A surface that mixes hydrocarbon and aromatic side chains with histidines and carboxylates poses a problem of balance: a partner must cover the nonpolar atoms without leaving polar ones stripped of water and unpaired. Such a site, built from helices and loops of a bacterial Fido domain-containing protein, was the target of this nanobody design.

Target sequence: MEEKPGQVTVKASISRIIAGEPAADVVRREHRDWYAELFAPSVSAGILKRHQLVGYRSGPVFIRNSQHVPLPREALLDALEALFDLIAEEPHPAVRAVLGKHLFVFIHPYFDGNGRIGRFLMNALFASGGYPWTVIRVSRRAEYLQALEQASVSGEITLLARFIAREMAQTP

Starting nanobody: QVQLQESGGGLVQPGGSLRLSCAASGDVFSIIVMGWYRQSPGKQRELVATIFIFGSKAHVYSVKGRFTISRENAKNAWYLQMNSLKPEDTGVYYCHAYSLSGADSWGQGTQVTVSS

This is the structural model for those sequences.
């Protein structure tokens, strides 16, 4: 079975986590490799230069919500440090996976691909709790949004974690 | 939807202190990032401080250790303690929330004026 571009490095990260490396250390170290692999085809296609696969954005981004004020570059490094510290401190794998993904998207450290890298992060952190690799299917979007809304209303994210775990159990 | 209301602004002499408060209402359980921004006349709104839900580490970007952000989750509130105020801290201060839905919420702003 042929591997999709952008997934070899994240699967290697997941293998290290399953083998017992601390998940927070693995994802802190290796998310940059996930980005570089994900956008390597853009270098091959001449859309990006090779050096653009290294580091975080150096300038502002346009985000769908026009009221959003992008974090300055100085804030990116400190915000990412805080994110990975939170991941290291949070004992519940579903909580750290869900918050990790959403906070990564908020921080928005790259010009593009933040949603995909955020999903890679979420899956790697689910693996630290014994959950298999998965992709949330479009047909389950309504259930995902409902679970997110329940977490928002109750201050509990157990329903969101259970919804995501169910999605992962259904992966072939 | 999340609604935010700031309080605690005002006029203060250089070297003085103020404590800004932000009270959140509505869909408050969705909030995962809490923060403060400021806007001086003729400038863009800039980040002052943020704190993540469940995170213990505050991020203070433009004030070199003079300001502290804190949160009180039981009250759905967060605070900006501003010490050693300088005239360049003058501006409108906005509280900010980011939710699990991906939405940003802003207060209407509270004026802080630092002058002799």
């Amino acid at each position: 079975m042929e591997e999709k571009p952008g997934q070899v490095t994240v699967k290697a990260s997941i293998s290290r986590i399953i083998a017992g490396e601390p998940a927070a250390d693995v994802v802190r170290r290796e998310h940059r490799d996930w980005y570089a692999e994900l956008f390597a085809p853009s270098v091959s296609a001449g859309i990006l230069k090779r050096h653009q696969l290294v580091g975080y954005r150096s300038g502002p981004v346009f985000i769908r919500n026009s009221q959003h004020v992008p974090l300055p570059r100085e804030a990116l490094l400190d915000a990412l440090e805080a994110l990975f510290d939170l991941i290291a401190e949070e004992p519940h794998p579903a909580v750290r996976a869900v918050l990790g993904k959403h906070l990564f998207v908020f921080i928005h450290p790259y010009f593009d691909g933040n949603g995909r890298i955020g999903r890679f992060l979420m899956n790697a952190l689910f693996a630290s709790g014994g959950y298999p690799w998965t992709v949330i299917r479009v047909s389950r979007r309504a259930e995902y949004l409902q679970a997110l809304e329940q977490a928002s209303v109750s201050g509990e994210i157990t329903l969101l974690a259970r919804f995501i775990a169910r999605e992962m159990a259904q992966t072939p | 939807q999340v609604q935010l209301q700031e309080s605690g602004g005002g006029l203060v002499q250089p070297g003085g202190s103020l404590r800004l408060s932000c009270a959140a209402s509505g869909d408050v359980f969705s909030i995962i990032v809490m923060g403060w921004y400021r806007q001086s006349p003729g400038k863009q709104r800039e980040l002052v401080a943020t704190i993540f839900i469940f995170g213990s580490k505050a991020h203070v970007y433009s004030v070199k250790g003079r300001f502290t952000i804190s949160r009180e989750n039981a009250k759905n509130a967060w605070y900006l303690q501003m010490n050693s105020l300088k005239p360049e801290d003058t501006g409108v201060y906005y509280c900010h929330a980011y939710s699990l839905s991906g939405a940003d919420s802003w207060g209407q702003g509270t004026q802080v004026t630092v002058s002799s």

Residues were numbered sequentially along each chain, without an antibody numbering scheme. Each trial was made from, and compared with, the best design up to that point, called the current lead. All structures and all gains and losses in binding came from computation, and none was checked by experiment.

## Trial 1: Position 53

The replacement p.Ile53Leu, in CDR2, came out behind in the prediction. Both isomers lay against target Leu99, but the nanobody shifted. Binder Phe52 exchanged target Leu83 and Ile107 for Ala79, binder Tyr61 left target Ala75, and contacts formed with target Leu71 and Leu86. Moving the branch point may have disturbed the neighbouring packing.

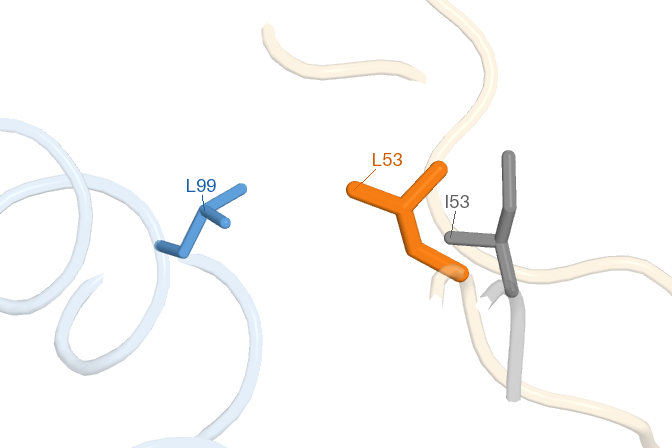
The p.Ile53Leu replacement beside target Leu99, with the old side chain gray, the new one orange and target residues blue. Only one of the repeated predictions is pictured each time, with dashes for its possible hydrogen bonds; the text goes by what most predictions agree on, which may be fewer bonds.

## Trial 2: Position 100

A large predicted loss followed p.Leu100Tyr in CDR3. The leucine had touched target His102 and Leu148, with its backbone hydrogen-bonded to His102. Tyrosine reached target Tyr144 and Leu145 as well, but the bond disappeared, as did the contacts of binder Tyr37 with target Val69 and binder Phe52 with target Ile107. The larger ring probably fitted at the expense of other interactions.

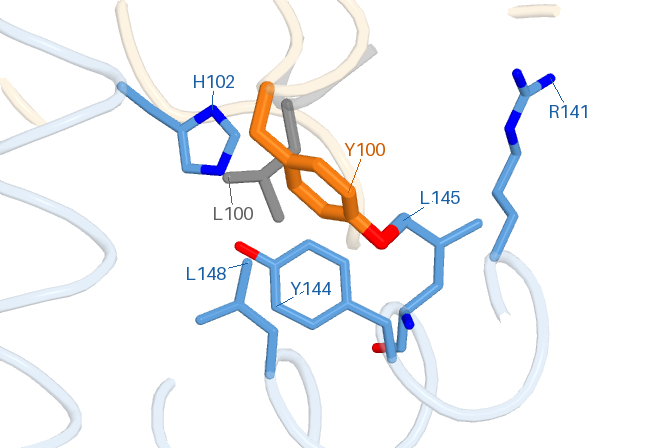
The p.Leu100Tyr replacement with target His102, Tyr144, Leu145 and Leu148, the old binder overlaid on the new pose.

## Trial 3: Position 27

With p.Asp27Ser, the prediction was essentially unchanged. Neither side chain at this CDR1 position made lasting contact with the target, so removing the charge appeared to matter little. The starting design remained the current lead.

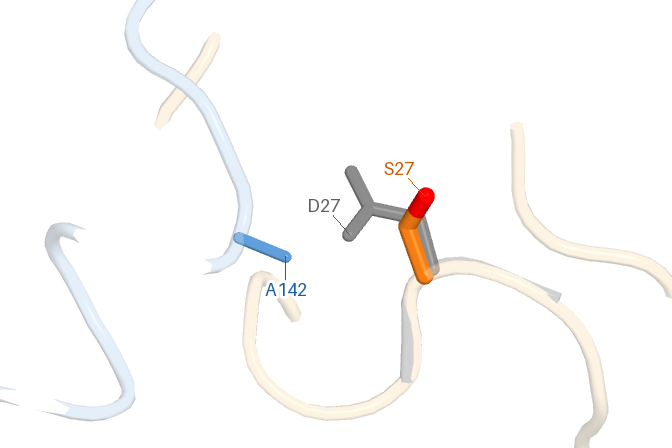
The p.Asp27Ser replacement with target Ala142, the old binder overlaid on the new pose.

## Trial 4: Positions 98 and 104

The CDR3 pair p.Tyr98Leu/p.Asp104His fell far behind in the prediction. In the current lead, binder Tyr98 rested on target Phe106, and binder Asp104 hydrogen-bonded to target His68. The variant could not be placed reliably, so its contacts were unknown. Losing an aromatic ring and a carboxylate together was a plausible cause, but their shares could not be separated.

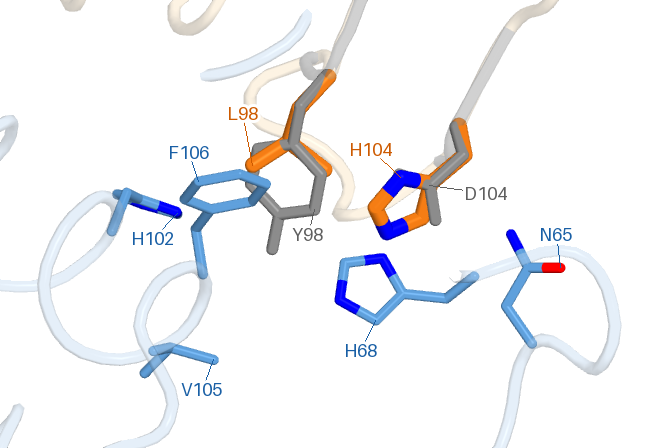
The p.Tyr98Leu/p.Asp104His variant laid onto the earlier pose, with target His68, His102 and Phe106.

## Trial 5: Positions 57 and 98

Combining p.Lys57Asn/p.Tyr98Leu gave a predicted loss. Lys57 in CDR2 had only grazed target Glu81 and Asp85, and asparagine was equally marginal beside target Leu86 and Glu89. Binder Leu98 still met target Phe106, but the pose moved: binder Ile32 lost target Leu103 and binder Phe52 lost target Ala82 and Leu83, while CDR2 picked up target Ala79, Leu86 and Ile87. Either the missing ring or the missing positive charge could have contributed.

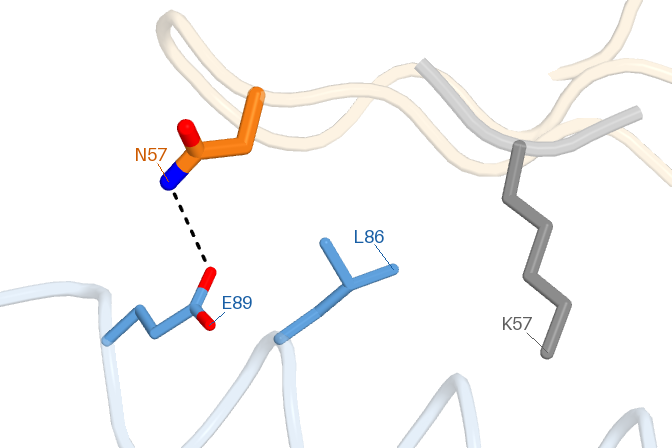
The p.Lys57Asn replacement with target Leu86 and Glu89, the old binder overlaid on the new pose.

## Trial 6: Positions 52 and 100

For p.Phe52Glu/p.Leu100Met, the predicted loss was large. Phe52 in CDR2 had occupied a nonpolar patch of target Ala82, Leu83, Leu103, Phe106 and Ile107, while binder Leu100 lay against target His102 and Leu148. No dependable pose emerged for the variant. Burying a carboxylate among hydrocarbons is costly, which made glutamate the likelier cause, although methionine was not tested separately.

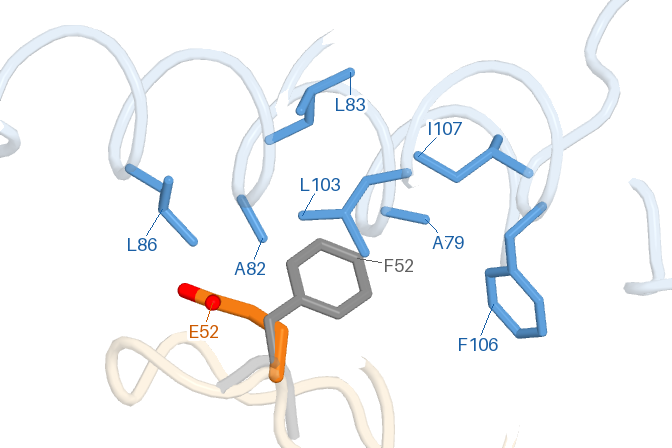
The p.Phe52Glu replacement laid onto the earlier pose, among target Ala82, Leu83, Leu103, Phe106 and Ile107.

## Trial 7: Position 58

The replacement p.Ala58Ile, in CDR2, came out ahead in the prediction and became the current lead. Alanine had made no steady contact, whereas isoleucine reached Asp78 and Ala79 on a target helix. As the pose adjusted, binder Phe52 gained target Ala79 but lost Leu83 and Leu103. Binder Phe54 met target Leu86, binder Val60 met target Glu74, and binder Tyr61 left target Ala75. The longer side chain probably covered helix surface that a methyl group could not reach.

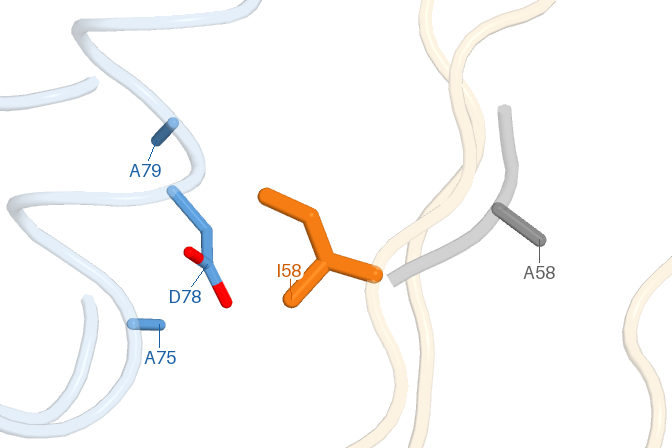
The p.Ala58Ile replacement with target Ala75, Asp78 and Ala79, the old binder overlaid on the new pose.

## Trial 8: Positions 98 and 104

On the Ile58 background, p.Tyr98Phe/p.Asp104Ala produced a predicted loss. Phenylalanine preserved the tyrosine's contacts with target His68 and Phe106. Alanine touched target Gln67 and His68 but lacked the aspartate's hydrogen bond to His68. That missing bond offered the simplest explanation, though this pair alone could not establish it.

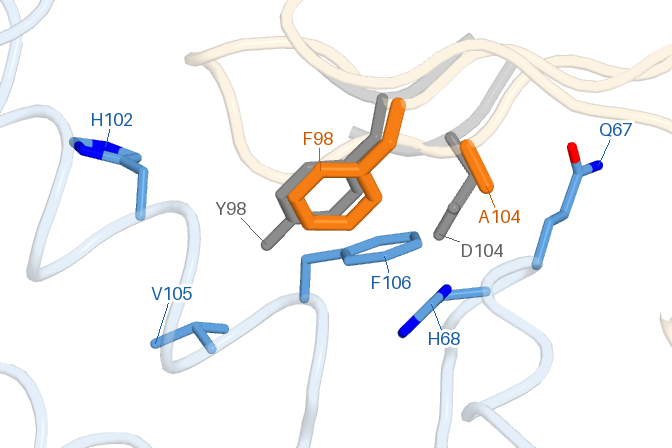
The p.Tyr98Phe/p.Asp104Ala replacements with target Gln67, His68 and Phe106.

## Trial 9: Positions 54 and 102

A predicted gain followed p.Phe54Gly/p.Gly102Asp, and both replacements joined Ile58 in the current lead. Phe54 in CDR2 had lain against target Ala82, Leu86 and Leu103, whereas glycine merely brushed Leu86. Binder position 102, in CDR3, made no steady contact before or after. Binder Phe52 regained target Leu103 and framework Arg45 reached target Val69, while binder Leu100 lost its backbone bond to target His102.

The contacts did not readily explain the gain. Removing one ring may have let its neighbour settle, but neither replacement could be credited alone.

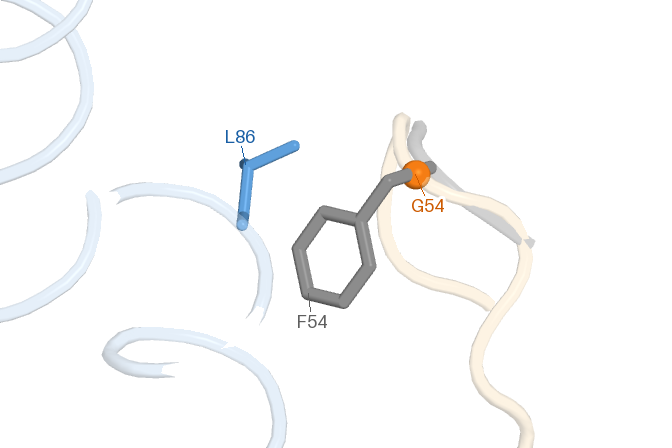
The p.Phe54Gly replacement with target Leu86, the old binder overlaid on the new pose.

## Trial 10: Positions 56 and 98

The pair p.Ser56Ala/p.Tyr98Phe finished about level in the prediction and was not kept. In CDR2, alanine settled against target Ala82, which serine had scarcely reached, and binder Phe98 stayed on target Phe106. The backbone bond from binder Leu100 to target His102 returned, and binder Asp102 formed a salt bridge with target Lys101 and a hydrogen bond to target His102. Framework Trp106 lost its packing against target Gln67. The new polar contacts may only have repaid the cost of displacing water.

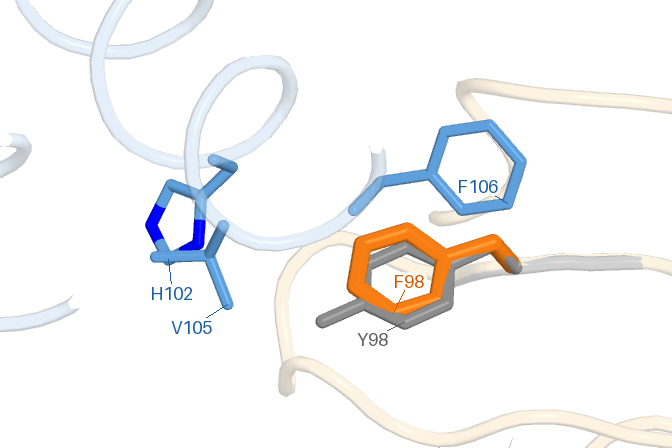
The p.Tyr98Phe replacement with target His102, Val105 and Phe106, the old binder overlaid on the new pose.

## Trial 11: Position 33

In CDR1, p.Val33Tyr brought a large predicted loss. Valine had touched target Phe106, and tyrosine touched both Phe106 and Leu103, so no lost contact accounted for the result. Binder Phe52 also leaned on both of these target residues, suggesting that another ring crowded an already occupied space.

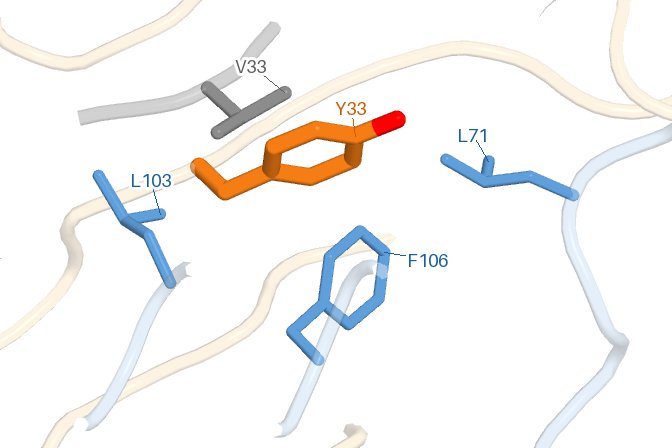
The p.Val33Tyr replacement with target Leu71, Leu103 and Phe106.

## Trial 12: Position 98

Made alone, p.Tyr98Phe left the prediction about where it was, and the current lead stood. The ring remained on target Phe106, and the polar contacts of binder Leu100 and Asp102 seen in trial 10 reappeared. The hydroxyl thus seemed dispensable, which pointed to the removal of binder Asp104 as the likelier cause of the loss in trial 8.

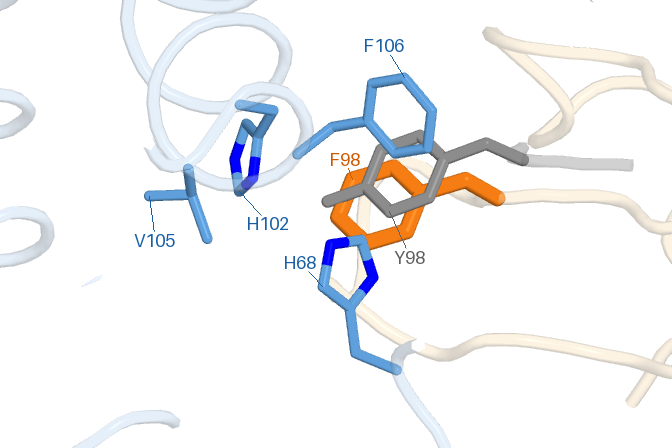
The p.Tyr98Phe replacement with target His68, His102, Val105 and Phe106.

## Trial 13: Position 29

Neither a clear gain nor a clear loss was predicted for p.Phe29Ser, which was not retained. The CDR1 phenylalanine had touched Gly155 in a target loop. Serine found no steady partner, and binder Tyr61 lost its packing against target Glu74. The ring's contact apparently contributed little.

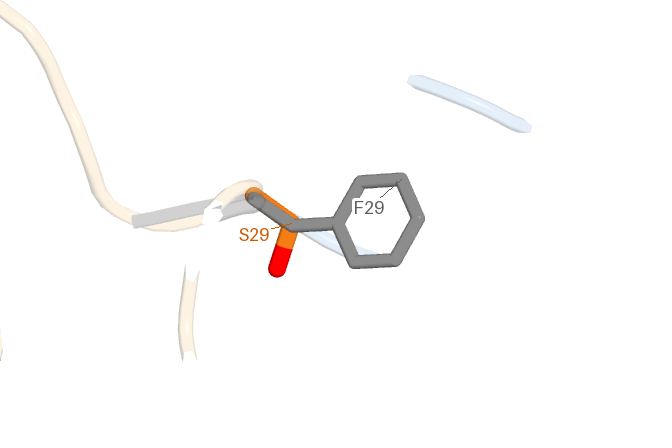
The p.Phe29Ser replacement, the old binder overlaid on the new pose, with no target residue near enough to draw.

## Trial 14: Positions 30 and 98

The prediction put p.Ser30Phe/p.Tyr98Ile behind the current lead. In CDR1, serine's contact with target Ser152 gave way to phenylalanine packing against target Leu145, Leu148 and Glu149, while binder Ile98 still touched target Phe106. The pose shifted, pairing binder Lys64 with target Asp78 and binder Asp102 with target His102, and binder Trp106 lost its packing against target Gln67. Every variant without a ring at binder position 98 had fallen behind, suggesting an aromatic preference, although each carried a second replacement.

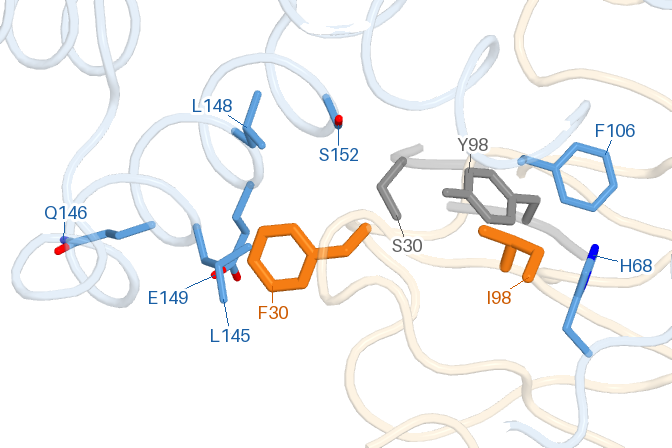
The p.Ser30Phe/p.Tyr98Ile replacements with target Phe106, Leu145, Leu148, Glu149 and Ser152.

## Trial 15: Position 29

The replacement p.Phe29Ala made no appreciable predicted difference and was not carried forward. Alanine touched target Leu159 in place of Gly155. Binder Ile53 reached target Leu160, and binder Leu100 and Ser101 reached target Phe163. As with serine, the ring seemed expendable, and the added contacts brought no evident advantage.

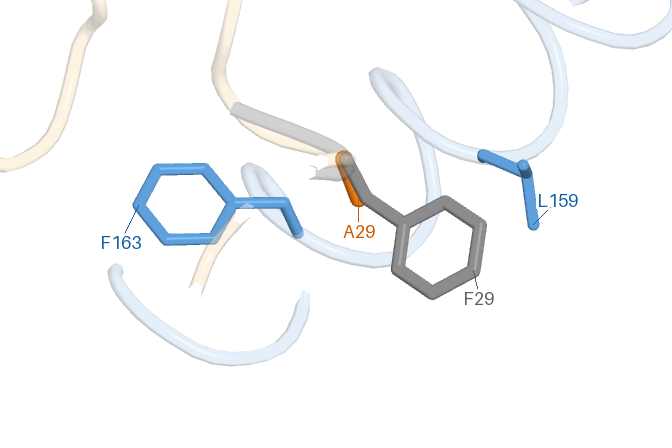
The p.Phe29Ala replacement with target Leu159 and Phe163, the old binder overlaid on the new pose.

## Trial 16: Position 58

With p.Ile58Leu, the design ran roughly even in the prediction, so isoleucine stayed. Leucine kept target Asp78 and Ala79 and added Ala75, while binder Val60 lost target Glu74. Aliphatic bulk appeared to matter more here than the position of the branch.

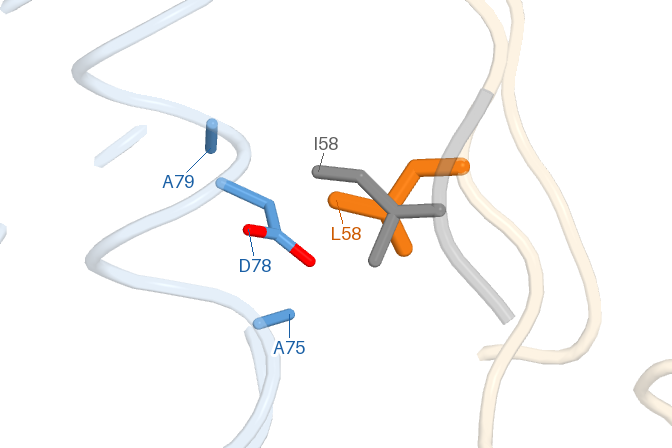
The p.Ile58Leu replacement with target Ala75, Asp78 and Ala79.

## What the site favoured

The best design carried p.Phe54Gly/p.Ala58Ile/p.Gly102Asp. It came out far ahead of the starting nanobody in the prediction, with a confidently modelled interface.

Final nanobody: QVQLQESGGGLVQPGGSLRLSCAASGDVFSIIVMGWYRQSPGKQRELVATIFIGGSKIHVYSVKGRFTISRENAKNAWYLQMNSLKPEDTGVYYCHAYSLSDADSWGQGTQVTVSS

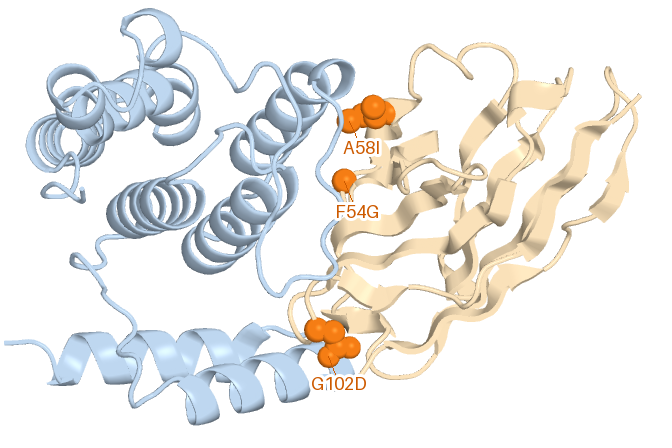
The whole final complex, with the target pale blue, the binder pale orange and side chains that differ from the start as orange spheres.

The predictions favoured a closely fitted nonpolar centre over target Leu103, Phe106 and Ile107, supplied by binder Phe52, Ile32, a compact Val33 and an aromatic ring at position 98, either tyrosine or phenylalanine. Around it, they preferred isoleucine or leucine at binder position 58 against target Asp78 and Ala79, leucine at 100 against target His102, and apparently aspartate at 104 to hydrogen-bond with target His68. Framework Tyr37, Arg45, Leu47 and Trp106 covered the target loop from Gln67 to Pro72 but were never varied. Binder Gly54 and Asp102 were favoured as a pair, while positions 27 and 29 tolerated small side chains.

The predictions argued against tyrosine at binder position 33 or 100 and leucine at 53. Less directly, paired replacements warned against a charge at 52, an aliphatic residue at 98 and removal of the carboxylate at 104. Added bulk was favoured where it appeared to reach unoccupied helix surface, and extra contacts alone were a poor guide to predicted binding.